Nanobody variants against a gammaproteobacterial aminopeptidase

The starting design was a 120-residue nanobody, modelled against a patch of helices and loops on an aminopeptidase from Gammaproteobacteria. All structures and binding effects here were computed rather than measured, and could be mistaken.

Target sequence, possibly a single domain of the enzyme: METTLINRHRYPELDLILWDRAETFVEPDVAFRLYEERWRFVDQDRLEQEEQELILQLKKAYGHGHMLVA

Starting nanobody, numbered sequentially rather than by an antibody scheme: EVQLVESGGGLVQPGRSLTLSCAASGFTISRAIMGWYRQAPGKQRELVAAIRAHMTDAIDSVRGRFTISRDNAKNSIYLQMNSLRPEDTALYYCARLDYDYRRLRRVIYWGQGTQVTVSS

The binder's Leu47, Ala50 and Leu97 gathered around target Trp19, while binder Tyr37 hydrogen-bonded to that residue's backbone. CDR1 reached target Leu16 and Asp43. CDR2 lay against target Arg40 and Phe41, with its Arg52 forming a salt bridge to target Glu13. CDR3 ran along target His9, Pro12, Asp15 and Leu16. Each new design was made from, and compared with, the best so far, called the incumbent.

The first design combined two swaps, I33L in CDR1 and A53R in CDR2. Ile33 had rested on target Leu16, and Ala53 had made no lasting contact. When it came to this pair, predicted binding got better, and both swaps were kept. Leu33 reached target Trp19 and Phe41 as well as Leu16, Arg53 formed a salt bridge with target Asp43, and binder Arg106 settled against Leu16. Either the wider hydrophobic contact or the new charge pair could have helped, and their shares could not be separated.

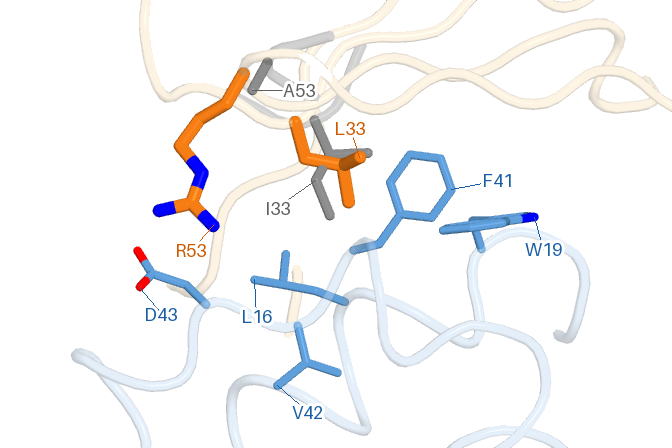
I33L and A53R near target Leu16, Trp19, Phe41 and Asp43, with old side chains in gray, new ones in orange and target residues in blue. In every panel, a dashed line is a polar contact in that particular model; a bond that most other predictions lack is treated as absent in the text.

The swap M55Q replaced a CDR2 methionine that lay against target Arg40 and Phe41. Its predicted effect on binding was an improvement, and this design became the incumbent. Gln55 lay against the same residues, so the contacts did not explain the gain, although a polar amide may suit the neighbourhood of a charged arginine better than a thioether does.

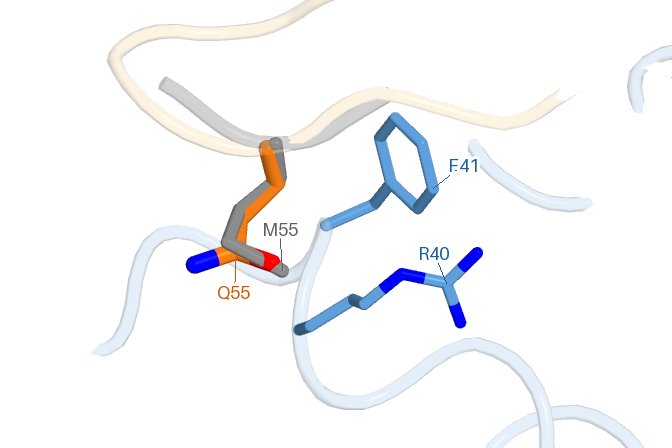
M55Q beside target Arg40 and Phe41.

In CDR3, L104G removed a leucine side chain that only grazed target His9. The result was likely a better binder, according to the prediction, and was carried forward. Gly104 was just as marginal to the interface, but contacts seen in the starting design returned: binder Ala50 with target Trp19, and binder Tyr99 with target Leu16. Glycine allows backbone angles that other residues resist, which may have let the loop settle more comfortably.

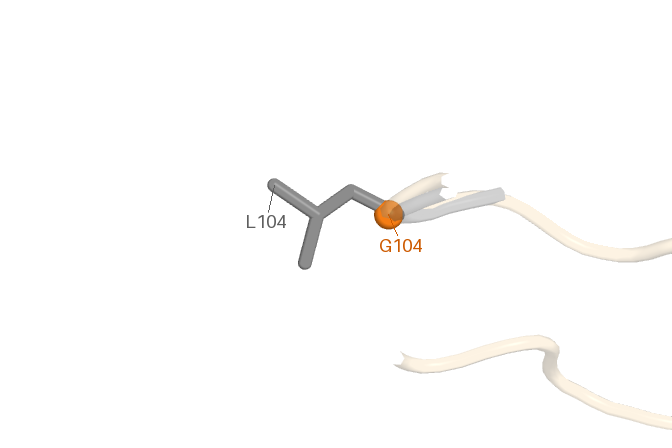
L104G, with no target residue close enough to be drawn.

Y99H altered a CDR3 tyrosine that hydrogen-bonded to the backbone of target His9 and covered Pro12, Asp15 and Leu16. With this swap, predicted binding got far worse, and the incumbent stayed. His99 still touched Pro12 and Asp15, and hydrogen-bonded to the latter, but lost His9 and Leu16. Binder Ala50 and Arg106 also lost packing. The smaller, more polar ring probably could not span the same stretch of helix.

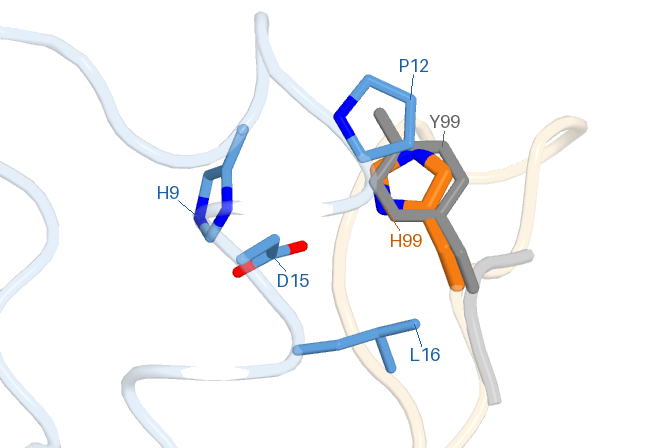
Y99H among target His9, Pro12, Asp15 and Leu16.

Q55P replaced the CDR2 glutamine, which in the incumbent hydrogen-bonded to target Arg40 besides resting on Arg40 and Phe41. The computed effect on binding was a large reduction, and the swap was dropped. Pro55 made no stable contact. The backbone hydrogen bond from neighbouring Thr56 to target Arg40 disappeared, as did the contacts of binder Tyr37 and Ala50 with target Trp19. New contacts from binder Arg52 and Arg53 to target Asp43 and Asp45, respectively, did not compensate. Proline's rigid backbone probably distorted the loop and shifted the binder.

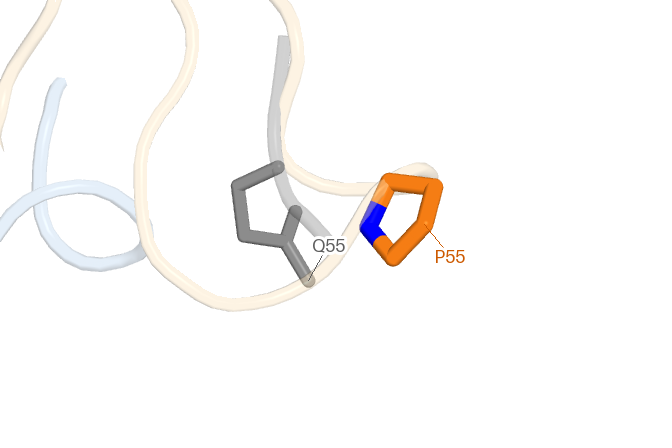
Q55P, with the old binder laid onto the new pose and no target residue near enough to be drawn.

Y99F took only the hydroxyl from the tyrosine that bonded to the backbone of target His9 and covered Pro12, Asp15 and Leu16. This design was predicted to be a poorer binder than the incumbent and was set aside. Phe99 kept Pro12 and Asp15 but lost the His9 bond and the Leu16 contact, and binder Ala50 left target Trp19. The hydroxyl apparently both supplied a bond and held the ring in position.

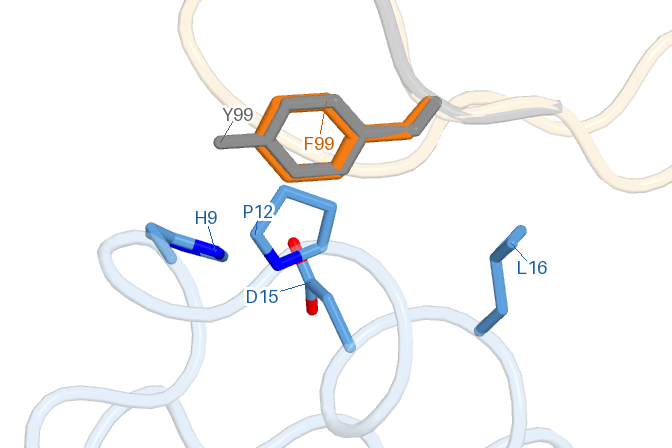
Y99F with target His9, Pro12, Asp15 and Leu16.

G104R put a long, charged side chain on the CDR3 glycine that scarcely met target His9. Here predicted binding stayed about where it was, and glycine was retained. Arg104 hydrogen-bonded to the backbone of target Arg10 and formed a salt bridge with Glu48. These gains may only have repaid the cost of ordering a long side chain and giving up glycine's backbone freedom.

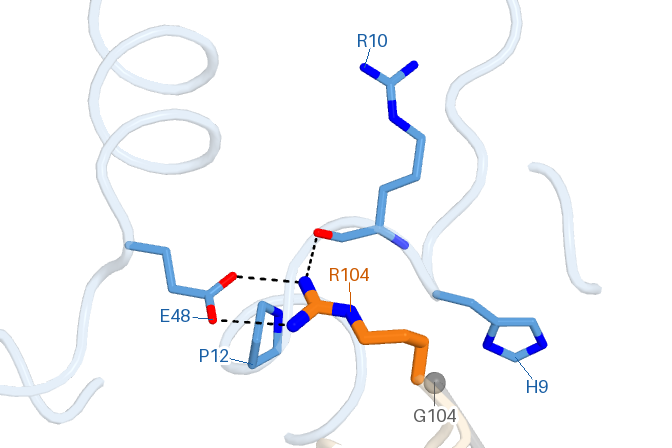
G104R near target His9, Arg10, Pro12 and Glu48.

Another design paired L33I with Y99R. In the incumbent, Leu33 touched target Leu16 and Trp19, while Tyr99 stretched from target His9 to Leu16. The predicted effect on binding was a large reduction, and neither swap was kept. The binder could not be placed reliably, so no new contacts could be read. Losing the tyrosine was a plausible cause, given the other swaps at that position, but the return to isoleucine may also have contributed.

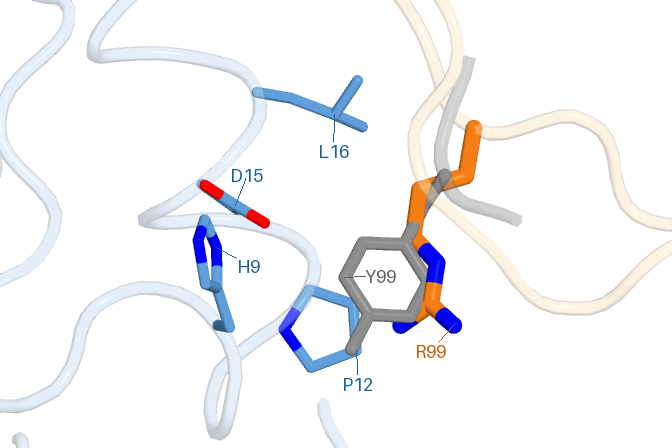
Y99R, with the variant laid onto the earlier design's pose beside target His9, Pro12, Asp15 and Leu16.

Q55N shortened the CDR2 side chain that bonded to target Arg40 and leaned on Arg40 and Phe41. The design was expected to bind on a par with the incumbent, which remained in place. Asn55 touched both residues and hydrogen-bonded to the backbone of Arg40. The position seemed to accept an amide of either length.

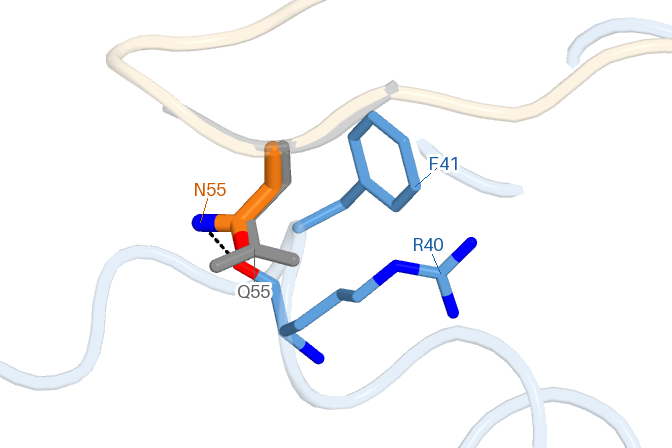
Q55N next to target Arg40 and Phe41.

D98Q removed the negative charge from a CDR3 residue that only brushed target Leu16. As for predicted binding, it hardly moved, and the swap was not adopted. Gln98 also only brushed Leu16, while binder Arg31 came near the similarly charged target Arg46. Position 98 probably had too little contact for this change to matter.

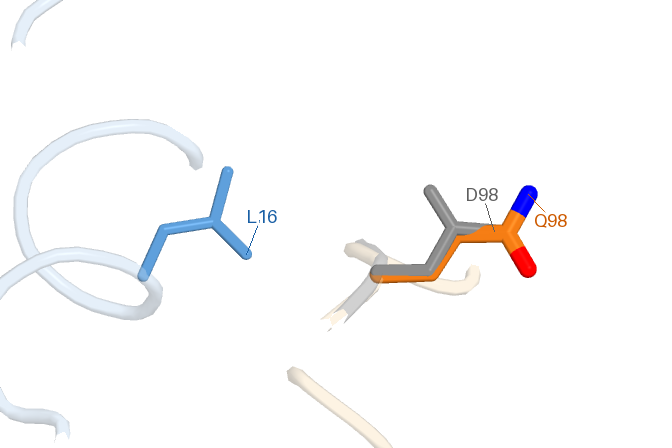
D98Q near target Leu16.

D57L replaced a CDR2 aspartate that formed a salt bridge with target Arg40 and touched Phe41. Judged against the incumbent, the modelled effect on binding was neutral, so aspartate stayed. Leu57 gave up the salt bridge and lay against target Trp19 and Phe41, while binder Ala50 lost its contact with Trp19. A charge pair appeared to have been traded for hydrophobic contact of similar worth.

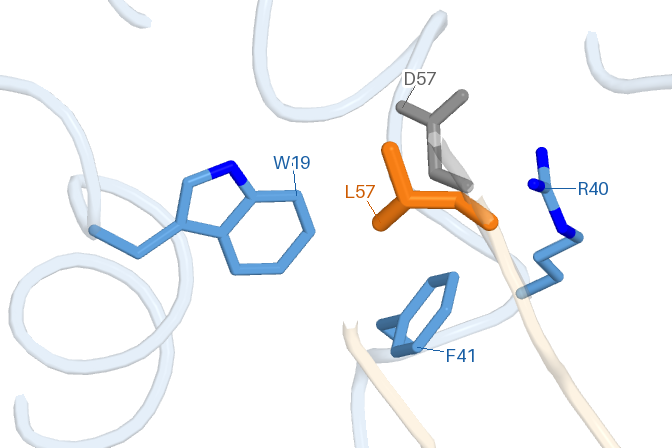
D57L among target Trp19, Arg40 and Phe41.

R105K exchanged one basic residue for another where CDR3 rested on target His9. The prediction put this design about level with the incumbent, which was retained. Lys105 rested on His9 too, suggesting that either long, positively charged side chain could serve.

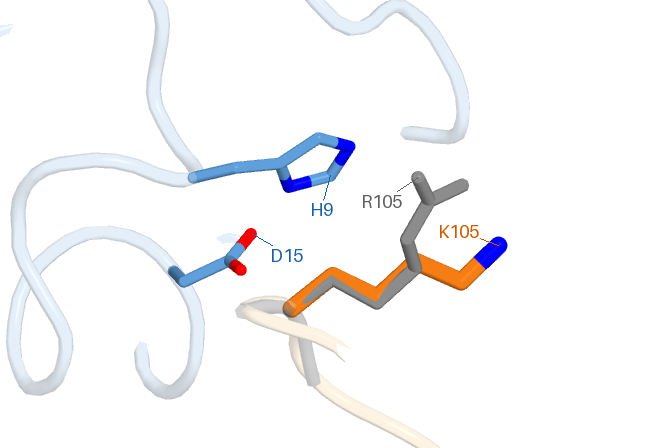
R105K beside target His9 and Asp15.

L33K introduced a charge where the CDR1 leucine sat against target Leu16 and Trp19. In this case predicted binding got much worse, and the swap was discarded. Lys33 kept Leu16, lost Trp19, formed salt bridges with target Glu13 and Asp43, and bonded to the backbone of Phe41. Binder Arg52 lost its own bonds to Glu13 and Phe41, turning to target Asp43 and the backbone of Arg40. The lysine thus seemed to take over partners that were already satisfied, while probably paying to shed water in a hydrophobic spot.

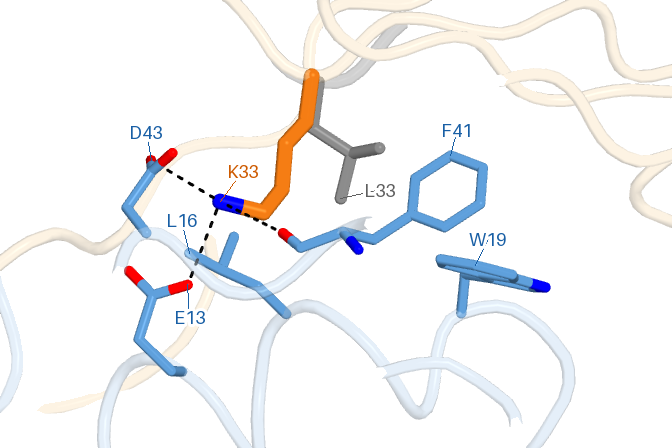
L33K with target Glu13, Leu16, Trp19, Phe41 and Asp43.

Q55N was then combined with R106P. Gln55 had engaged target Arg40 and Phe41. Arg106, in CDR3, had lain near target Arg8 and across Asp15 and Leu16, bonding through its own backbone to Asp15 and also to the backbone of Leu18. The computed effect on binding was a large reduction, and the incumbent stood. Pro106 kept only packing against Asp15, and Asn55 held Arg40 but not Phe41. Binder Leu33 lost target Leu16, and binder Tyr37 and Ala50 lost target Trp19. Since Q55N alone had been neutral, the likelier cause was proline, which has neither a backbone NH to donate nor arginine's reach.

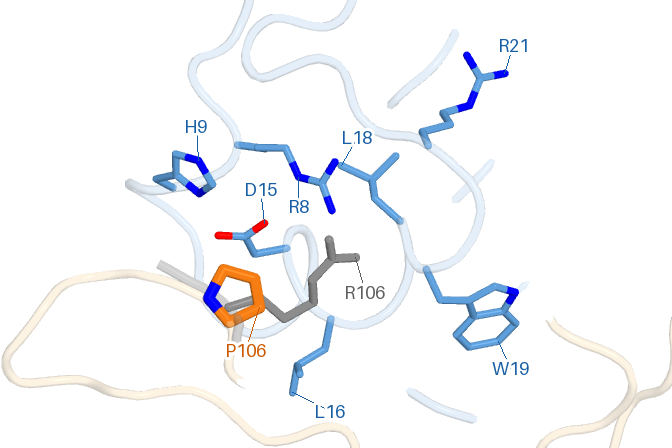
R106P near target Arg8, Asp15, Leu16, Leu18 and Trp19.

R106K kept the positive charge of the arginine that engaged target Asp15, Leu16 and Leu18. The design was predicted to be a far poorer binder and was not kept. Lys106 preserved the packing and the backbone bond to Asp15, but not the bond to Leu18. Binder Tyr37 and Ala50 again lost target Trp19, and Gln55 lost its bond to target Arg40, despite fresh packing elsewhere in CDR2. Charge alone was apparently insufficient: arginine's broad guanidinium group probably secured the target loop that carries Leu18 and Trp19.

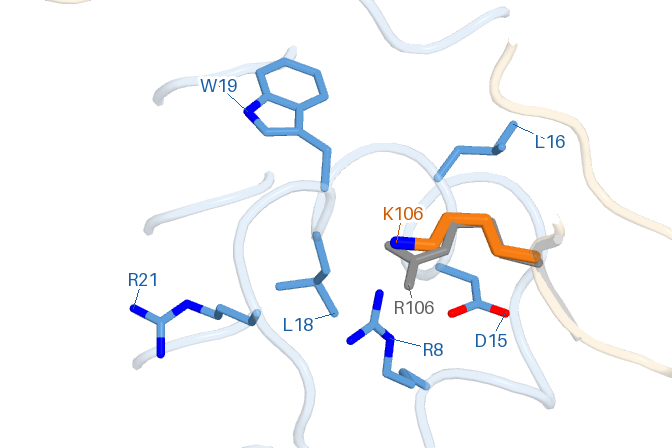
R106K near target Arg8, Asp15, Leu16, Leu18 and Trp19.

G104T placed a branched side chain on the glycine at the fringe of target His9. When it came to this swap, predicted binding got worse, and glycine remained. Thr104 hardly met His9 either, and binder Ala50 gained contact with target Phe41, so the contacts offered no clear cause. Like leucine, threonine may have restricted the loop without the compensating bonds that arginine made.

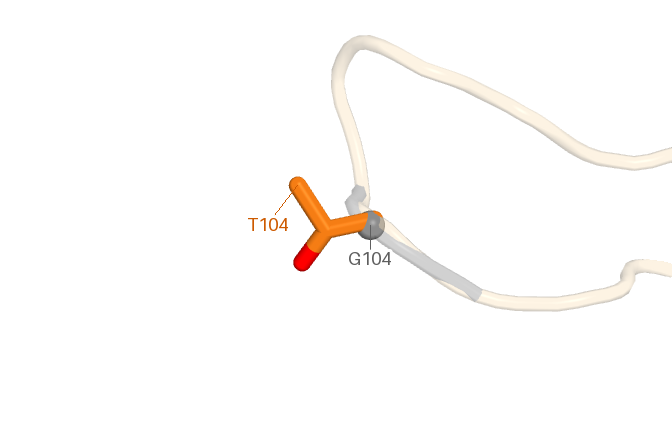
G104T, with no target residue within drawing distance.

L97W enlarged a CDR3 leucine that sat against target Trp19. The predicted effect on binding was a steep reduction, and the swap was rejected. Trp97 touched target Leu16 as well as Trp19. Binder Arg106 came off Leu16 and gained a bond to the backbone of target Arg21, while Gln55 lost its bond to target Arg40. The bulky indole probably crowded a space that leucine already filled adequately.

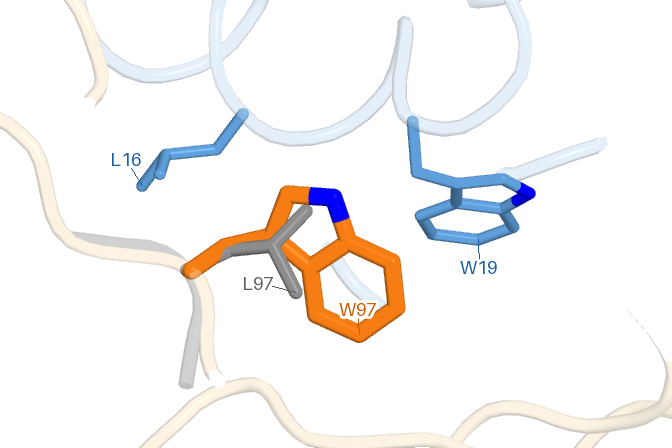
L97W against target Leu16 and Trp19.

R105N put a short, neutral amide in place of the arginine resting on target His9. This design was expected to bind less well than the incumbent and was left aside. Asn105 still rested on His9, so the contacts did not account for the decline. Because lysine had been tolerated, length or positive charge may have mattered.

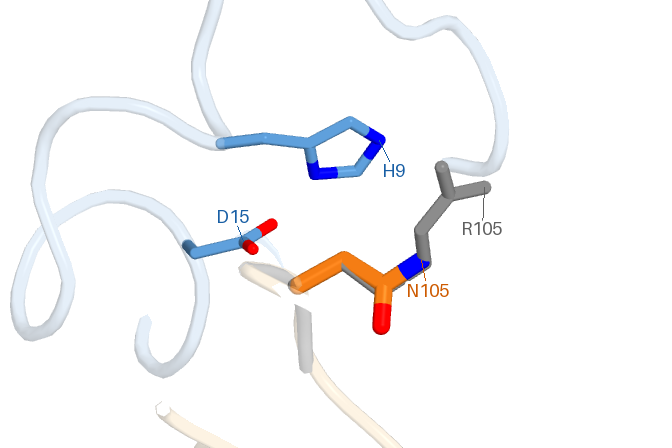
R105N beside target His9 and Asp15.

L33M substituted an unbranched hydrophobic side chain for the leucine touching target Leu16 and Trp19. Predicted binding stayed much where it was, and leucine was kept. Met33 held both contacts and added target Phe41. The site seemed to accept either nonpolar shape, with no evident reward for the extra reach.

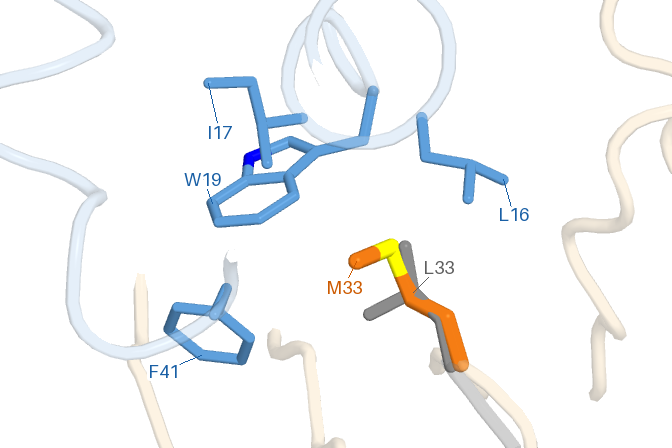
L33M among target Leu16, Ile17, Trp19 and Phe41.

The best design overall carried I33L, A53R, M55Q and L104G. It was predicted to bind far better than the starting design, and its interface was modelled with confidence.

Final sequence: EVQLVESGGGLVQPGRSLTLSCAASGFTISRALMGWYRQAPGKQRELVAAIRRHQTDAIDSVRGRFTISRDNAKNSIYLQMNSLRPEDTALYYCARLDYDYRRGRRVIYWGQGTQVTVSS

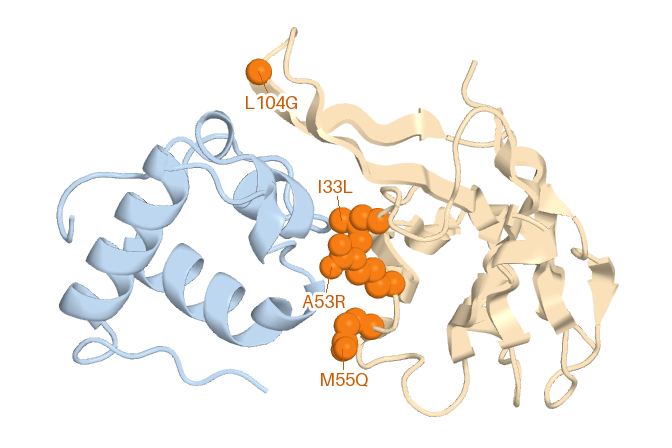
The whole final complex, with the target in pale blue, the binder in pale orange and the side chains that differ from the start as orange spheres.

Against this target, the predictions favored a binder that covered the hydrophobic Leu16, Trp19 and Phe41 and hydrogen-bonded to the target backbone around them. In the binder, that meant medium-sized nonpolar side chains at the centre, with leucine or methionine at 33 and leucine at 97. It also meant tyrosine at 99 and arginine at 106, whose bonds to the backbones of target His9 and Leu18 were not reproduced by their closest chemical relatives. Position 55 did best with glutamine or asparagine facing target Arg40, position 105 with arginine or lysine, and position 104 with glycine or an arginine able to reach the target. Arg53 paired with target Asp43, although its benefit was seen only together with Leu33. Position 57 accepted aspartate or leucine, and 98 aspartate or glutamine. Binder Tyr37, Leu47, Ala50, Arg52, Thr56 and Tyr101 also lined the interface but were never varied.

The predictions disfavored proline at 55 and probably at 106, lysine at 33 or 106, a bulky ring at 97, leucine or threonine at 104, asparagine at 105, and every replacement tried for Tyr99. Added contacts were no assurance of better predicted binding, particularly when they came at the expense of a neighbour's existing ones.